Nanobody variants against uroporphyrin-III C-methyltransferase

Target, uroporphyrin-III C-methyltransferase from Bacillales: MVIQLKRIYEETEEKEGRRVLVDGVWPRGIAKDKAKVDEWARDVAPSKQLRQWFSHDPEKFDEFKEKYKQELEQNTEQAEALDQLKQTVREQNKQVTLVFAAKEETYNHARVLKEILDRQPKDS

Starting nanobody, numbered sequentially along the chain: EVQLVESGGGLVQPGRSLTLSCAASGFTVSDQVGGWYRQAPGKQRELVAAIDRDDIDYADSVKGRFTISRDNAKNSIYLQMNSLRPEDTALYYCAILNFKRVRWTYHPIEGYWGQGTQVTVSS

In silico complex, binder last:
């Protein structure tokens, strides 16, 4: 039972569980019925300013991660959205896929969210 | 009770302008994802423009010529089409993706489509 990361433009597979979009804007060129999104955690996404500064630059990723975690702790809307996402992951027994639009599949905010969510206490 | 009504289509000469309107009833457009799609005969429906809050996206073929906007007071979205070309001829559809907010997350309810308004660009 592992939280998955998947680009929204890739085909949906059966073992994805609950598909949660974690972008702050709806992905380009996708109608609702093609995206197959169960939830949109739009408020958990990095601020527009942070996203534009980062621009998915791998050299900035460590600094981005720290800045994003600070936003998630300090911004009320992002903090509440993260708490809700944590609850979803627990309720689904980690059968959740974090869906994102970025072409950069490694150095992105969804990876930061997965790291945070994986550190939750495990139920055995 | 949810309706999307498109208007503003017609026959125009190349180089002219049209404004398409999409009036929504039964829900509020201000927080939803809205867009314009088009379908020419024998072709697949393609995205023309989308609006999500203050984020706007255009198909490459219309950038610089078309502008999408939203008027919350009239509960409507618009497509301003300038410098029209024969290849812009198509049936234009308004589409809105509706969400319900529950506990700081959004749940897609339904995508709504209008009936379409014909735009024909010909001499």

All structures and outcomes here are computed predictions, and none has been measured in the laboratory.

1. The binder's Arg53, in CDR2, lies against the target's like-charged Arg42 and forms a salt bridge with its Asp43. If Arg53Asp were made, would binding suffer? Result: Yes, predicted binding suffers greatly, and the starting design remains the current lead. The mutant cannot be placed reliably on the target. An aspartate might suit target Arg42, but it is short and would probably repel Asp43.

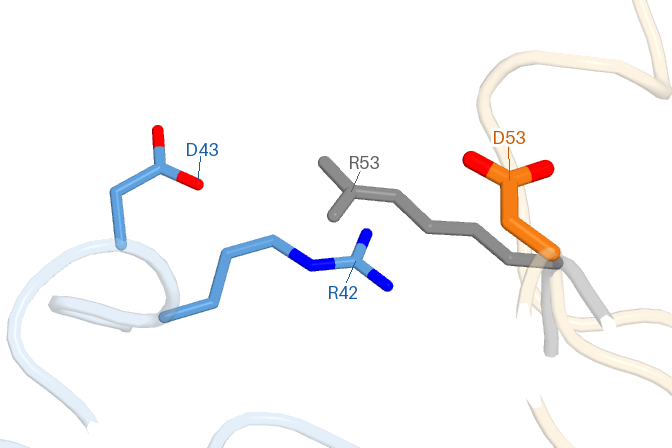
Arg53Asp overlaid on the earlier pose, with the old side chain gray, the new one orange and target Arg42 and Asp43 blue. Only one of the repeated predictions is pictured each time, with dashes for its possible hydrogen bonds; the text goes by what most predictions agree on, which may be fewer bonds.

2. In CDR3, the binder's His107 rests against target Glu39. Does the His107Ile mutant bind more tightly than the current lead? Result: Yes, it is predicted to bind more tightly and becomes the current lead. Ile107 still meets Glu39, while binder Arg103 and Thr105 gain hydrogen bonds to target Gln84 and Glu39, respectively. Binder Pro108 shifts from target Lys32 to Asp38, and binder Ile109 loses its backbone hydrogen bond to Lys32. The branched side chain may seat the loop better.

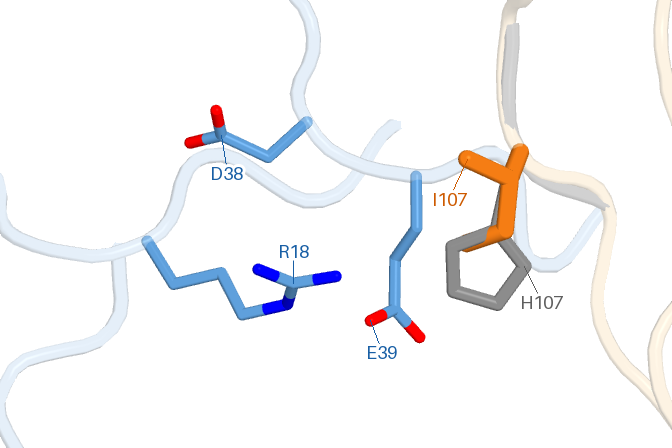
His107Ile beside target Arg18, Asp38 and Glu39.

3. The binder's Phe99, in CDR3, sits against target Trp26 and Trp40. What effect does Phe99His have on binding? Result: Strongly unfavourable, as predicted binding falls sharply. No dependable pose emerges. In this version of the binder, the smaller, more polar ring may be a poor partner for the two tryptophans.

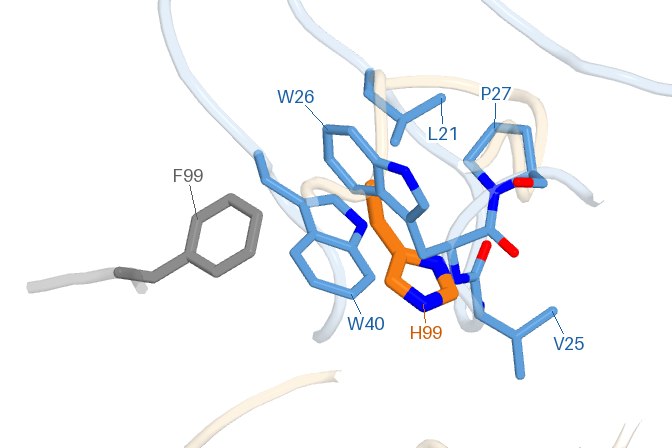
Phe99His overlaid on the earlier pose, near target Val25, Trp26 and Trp40.

4. Binder Phe99 touches both of those tryptophans, while Tyr106 in the same loop contacts target Trp40 and Arg42 and pairs with the Trp40 backbone. Is Phe99Ser/Tyr106Ser a stronger binder than the current lead, or a weaker one? Result: A far weaker one in the prediction, with no reliable placement. Losing two aromatic rings probably removes too much packing surface, though neither mutation can be blamed alone.

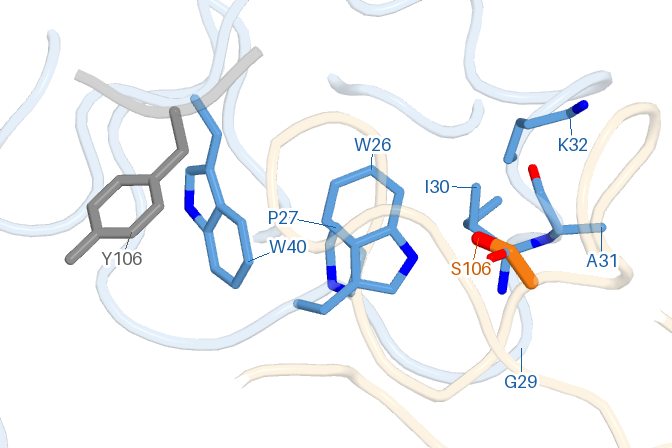
Tyr106Ser overlaid on the earlier pose, with target residues including Trp26, Lys32 and Trp40.

5. The binder's Gly111, in CDR3, only grazes target Lys32. If Gly111Tyr were made, would binding suffer? Result: No, it is expected to hold about steady, and the lead is unchanged. Tyr111 lies against Lys32, but the added contact seems to bring little by itself.

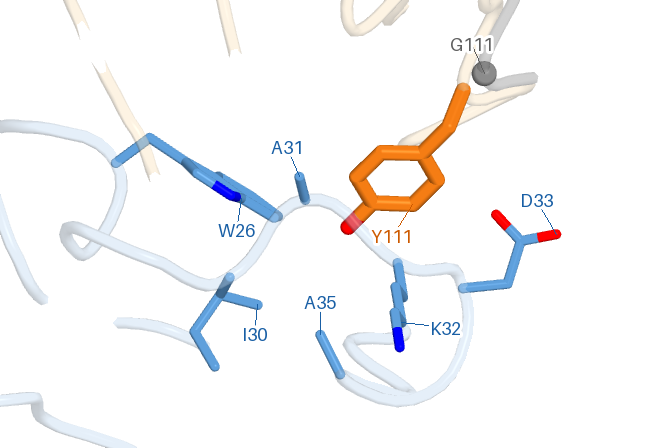
Gly111Tyr near target Ala31, Lys32 and Asp33.

6. The backbone of binder Tyr58, in CDR2, hydrogen-bonds to target Arg28. Does Tyr58Phe bind more tightly than the current lead? Result: No, predicted binding is essentially unchanged, and Tyr58 stays. Phe58 keeps the backbone bond, which suggests that the hydroxyl is dispensable. Binder Leu97 loses contact with target Lys32 at no apparent cost.

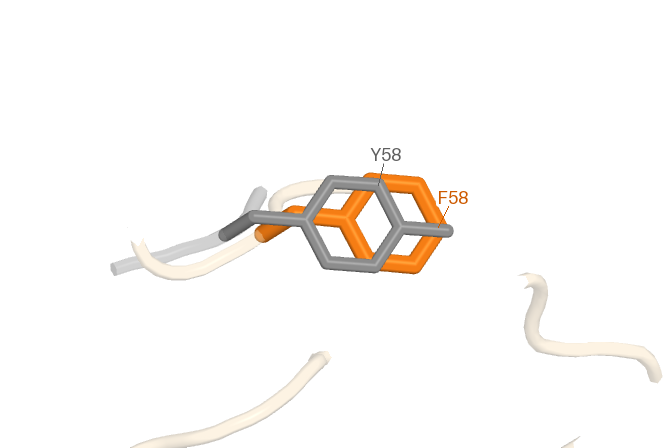
Tyr58Phe, with no target residue close enough to be drawn.

7. In the current lead, binder Arg53 lies against target Arg42, without a steady salt bridge to Asp43. How does Arg53Ala affect binding? Result: Very unfavourably, with modelled binding much reduced. Ala53 scarcely reaches Arg42, and new contacts from binder Leu47 to target Gly29 and binder Pro108 to target Val37 do not compensate. The loss of reach, charge or both may be responsible.

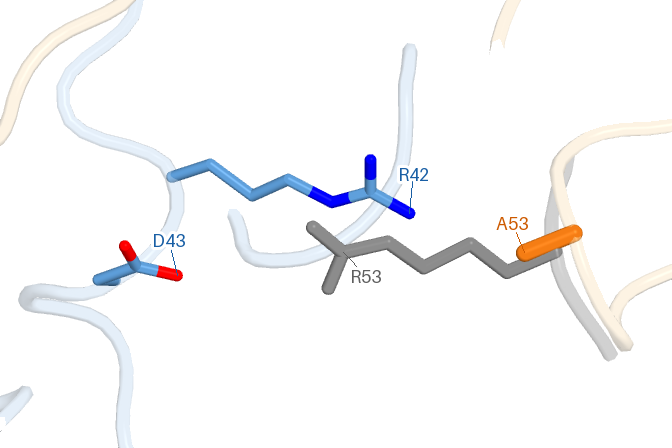
Arg53Ala beside target Arg42 and Asp43.

8. Arg53Gln puts a neutral, polar side chain at the same binder position against target Arg42. Which better describes this mutant, stronger than the current lead or weaker? Result: Far weaker, as computed. Gln53 still contacts Arg42, so that contact is apparently insufficient. Arginine's positive charge near target Asp43 may matter even without a steady salt bridge.

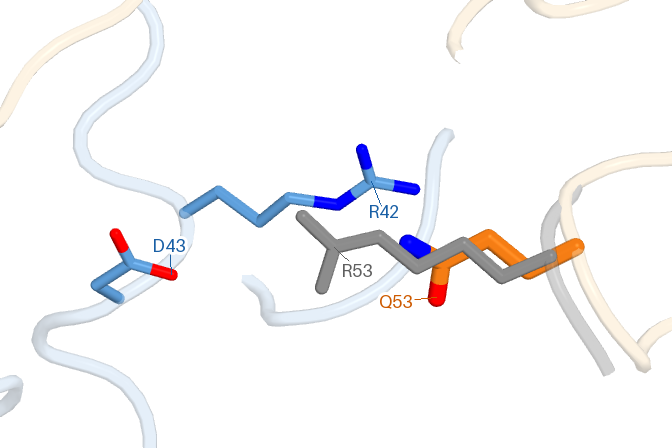
Arg53Gln with target Arg42 and Asp43.

9. In CDR3, binder Asn98 has no lasting target contact, and Gly111 just brushes target Lys32. If Asn98Tyr/Gly111Asp were made, would binding suffer? Result: No, predicted binding actually improves, and both mutations enter the current lead. Asp111 forms a salt bridge with Lys32, and the Tyr98 backbone hydrogen-bonds to it. Binder Phe99 and Pro108 also meet this lysine as Leu97 leaves it. Charge pairing is a plausible reason, but the two mutations' contributions are not separated here.

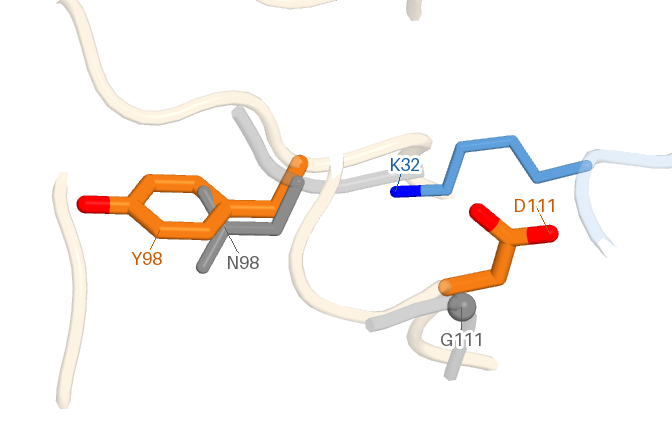
Asn98Tyr/Gly111Asp with target Lys32.

10. Binder Glu110, in CDR3, hydrogen-bonds through its backbone to target Lys32. Does Glu110Trp bind more tightly than the current lead? Result: No, modelled binding is about the same, and Glu110 stays. Trp110 makes only glancing contact with Lys32, so neither the acid nor that bond appears essential.

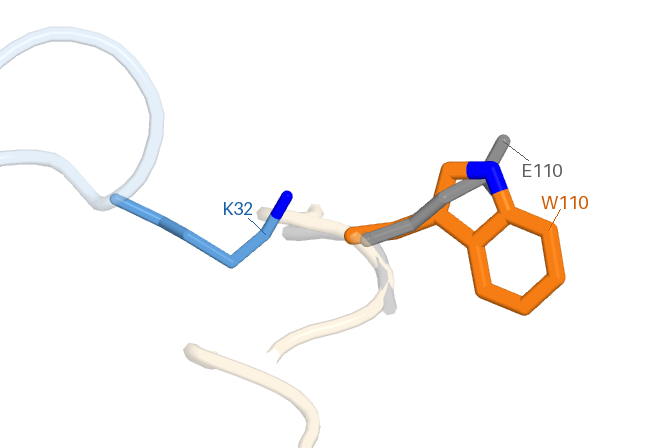
Glu110Trp beside target Lys32.

11. Binder Phe99 now touches target Trp26, Lys32 and Trp40, and binder Asp111 pairs with Lys32. What is the effect of Phe99Met/Asp111Glu? Result: Neutral, with predicted binding roughly unaltered, and neither mutation is kept. Met99 contacts only Trp40, while Glu111 meets target Ala31 and Lys32 and hydrogen-bonds to the latter's backbone. Among other shifts, binder Tyr98 loses its bond to Lys32. Keeping one side chain hydrophobic and the other acidic may explain the tolerance.

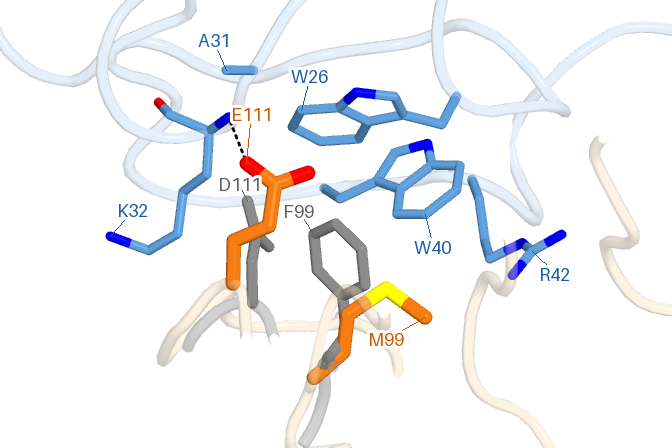
Phe99Met/Asp111Glu among target Trp26, Ala31, Lys32 and Trp40.

12. The binder's Trp104, in CDR3, leans on target Glu77, Glu80 and Gln84. Is Trp104Ser a stronger binder than the current lead, or a weaker one? Result: A stronger one by prediction, and it becomes the current lead. Ser104 contacts only Glu80, and a small polar residue probably suits this acidic helical surface better than a bulky ring. Elsewhere, binder Leu47, Leu97 and Asp111 gain contacts with target Arg28, Lys32 and Ala31, respectively, while binder Tyr98 and Phe99 let go of Lys32.

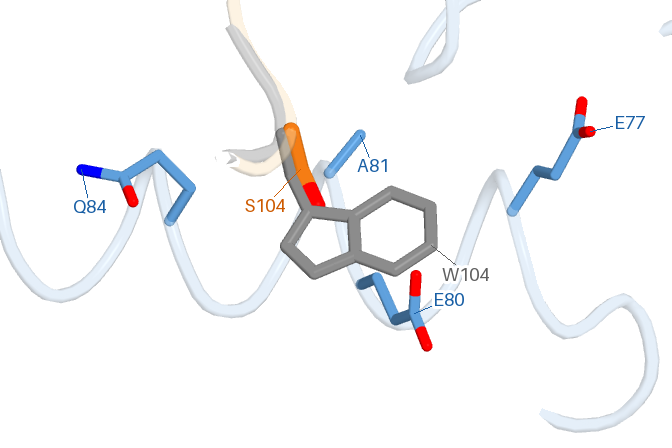
Trp104Ser beside target Glu77, Glu80, Ala81 and Gln84.

13. In this lead, binder Phe99 rests on target Trp26 and Trp40. If Phe99His were made now, would binding suffer? Result: No, it is predicted to hold about steady, and Phe99 stays. His99 keeps Trp40, binder Pro108 reaches Trp26, and binder Tyr106 gains a hydrogen bond to target Asp43. The contrast with mutant 3 suggests that the intervening CDR3 mutations make the interface less dependent on phenylalanine.

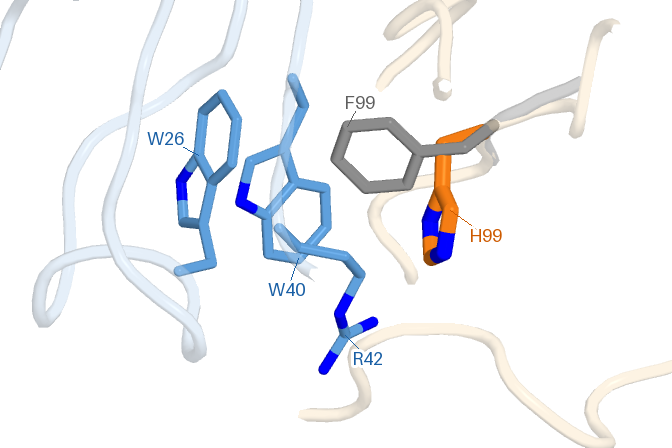
Phe99His near target Trp26, Trp40 and Arg42.

14. Binder Arg53 contacts target Arg42 and again forms a salt bridge with Asp43, while binder Pro108, in CDR3, touches target Lys32. Does Arg53Gln/Pro108Glu bind more tightly than the current lead? Result: No, predicted binding is far weaker, and the pose is uncertain. Arg53Gln is damaging alone in mutant 8 and could account for this, leaving the effect of Pro108Glu unknown.

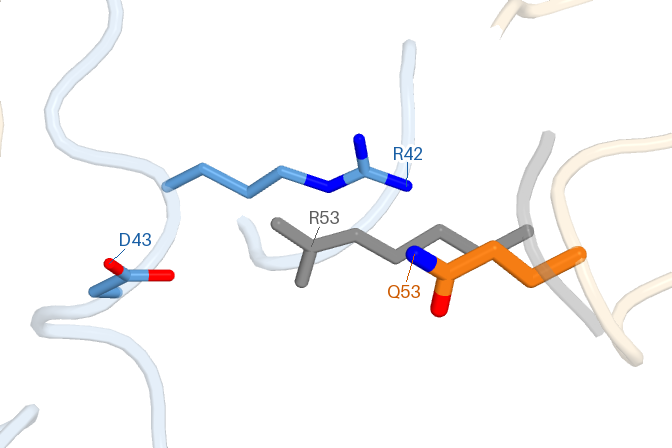
Arg53Gln near target Arg42 and Asp43.

15. Binder Asp111 now sits against target Ala31 and hydrogen-bonds to the Lys32 backbone. How does Asp111Leu affect binding? Result: Unfavourably, as computed binding weakens, and Asp111 stays. Leu111 hardly touches Lys32, and its side chain can neither hydrogen-bond nor attract a positive charge. This supports a role for the acid in the gain of mutant 9.

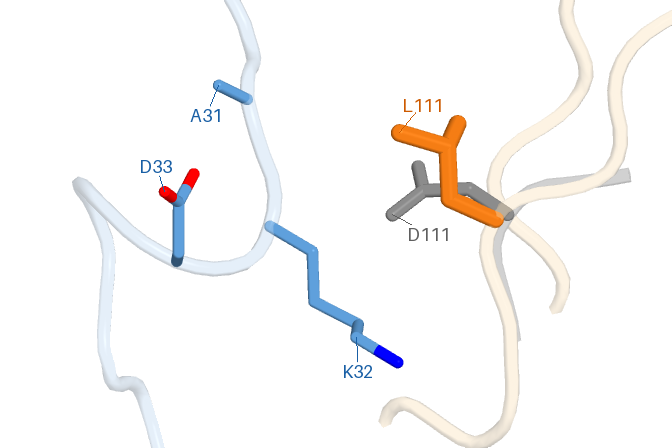
Asp111Leu beside target Ala31, Lys32 and Asp33.

16. Phe99Ile replaces the binder's ring against target Trp26 and Trp40 with a branched aliphatic group. Is this mutant stronger than the current lead, or weaker? Result: Neither, as it is predicted to bind about equally, and the lead stands. Ile99 keeps only Trp40. As in mutant 13, binder Pro108 covers Trp26 and binder Tyr106 bonds to target Asp43, which may offset the loss.

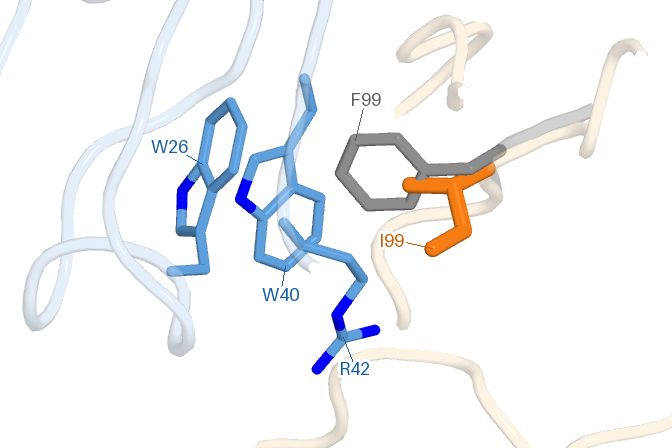
Phe99Ile with target Trp26, Trp40 and Arg42.

17. Binder Arg53 engages target Arg42 and Asp43, whereas binder Ile109, in CDR3, only skims target Lys32. If Arg53Tyr/Ile109Leu were made, would binding suffer? Result: Yes, predicted binding suffers greatly. Tyr53 contacts Arg42 without the Asp43 salt bridge, and the Leu109 backbone bonds to Lys32. The binder's CDR2 salt bridges also shift, with Asp54 replacing Asp55 at target Lys48, and Asp55 replacing Asp57 at target Arg28. Losing arginine is the likelier cause, although this pair does not isolate it.

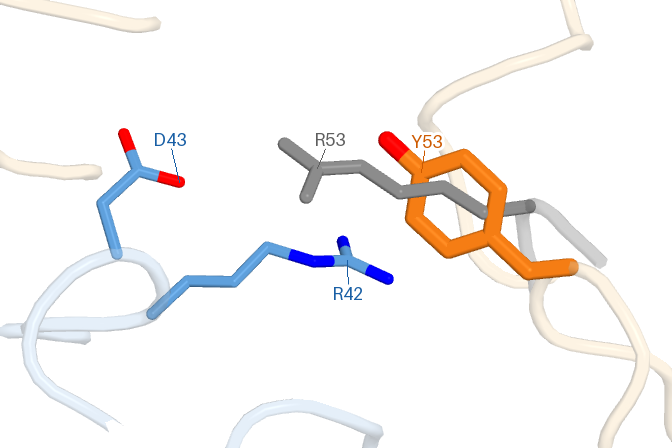
Arg53Tyr beside target Arg42 and Asp43.

18. In CDR1, binder Asp31 lightly touches target Arg42, and binder Val33 nestles against target Trp26 and Trp40. Does Asp31Ile/Val33Leu bind more tightly than the current lead? Result: No, modelled binding is far weaker. Ile31 has no lasting contact, and Leu33 meets only Trp26. Binder Asp52 and Asp111 lose their hydrogen bonds to the target backbone, and Asp111 nears the like-charged target Asp33. The larger leucine may disturb the fit, but either mutation could contribute.

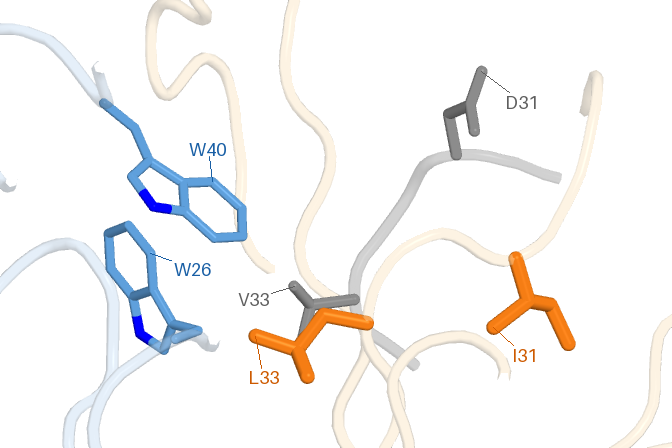
Asp31Ile/Val33Leu with target Trp26 and Trp40.

The best design overall is mutant 12, which carries Asn98Tyr/Trp104Ser/His107Ile/Gly111Asp. It is predicted to bind far better than the start, with a confidently modelled interface.

Final sequence: EVQLVESGGGLVQPGRSLTLSCAASGFTVSDQVGGWYRQAPGKQRELVAAIDRDDIDYADSVKGRFTISRDNAKNSIYLQMNSLRPEDTALYYCAILYFKRVRSTYIPIEDYWGQGTQVTVSS

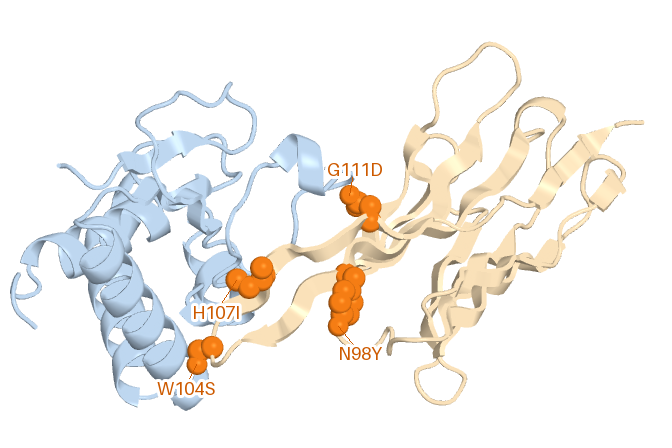
The whole final complex, with the target pale blue, the binder pale orange and the side chains that differ from the start as orange spheres.

Against this target, the predictions favour a charged CDR2. Binder Asp52, Asp55 and Asp57 pair with target Arg42, Lys48 and Arg28, respectively, and binder Arg53 pairs with target Asp43. Every mutant lacking that arginine fares far worse. Target Trp26 and Trp40 are covered by hydrophobic side chains at binder positions 33, 97 and 99, although position 99 accepts histidine or isoleucine in the final CDR3.

Along that loop, binder Thr105 and Tyr106 hydrogen-bond to the backbone of target Trp40. Around them, the predictions favour a small polar residue at 104 facing target Glu80, isoleucine at 107 beside target Glu39, and an acid at 111 near target Lys32. Binder Tyr98 comes along without evidence of its own benefit, and aromatic bulk at 110 or 111 adds nothing apparent. The changes the predictions advise against are replacing Arg53, putting leucine at 111, removing the rings at 99 and 106 together, and combining Asp31Ile with Val33Leu.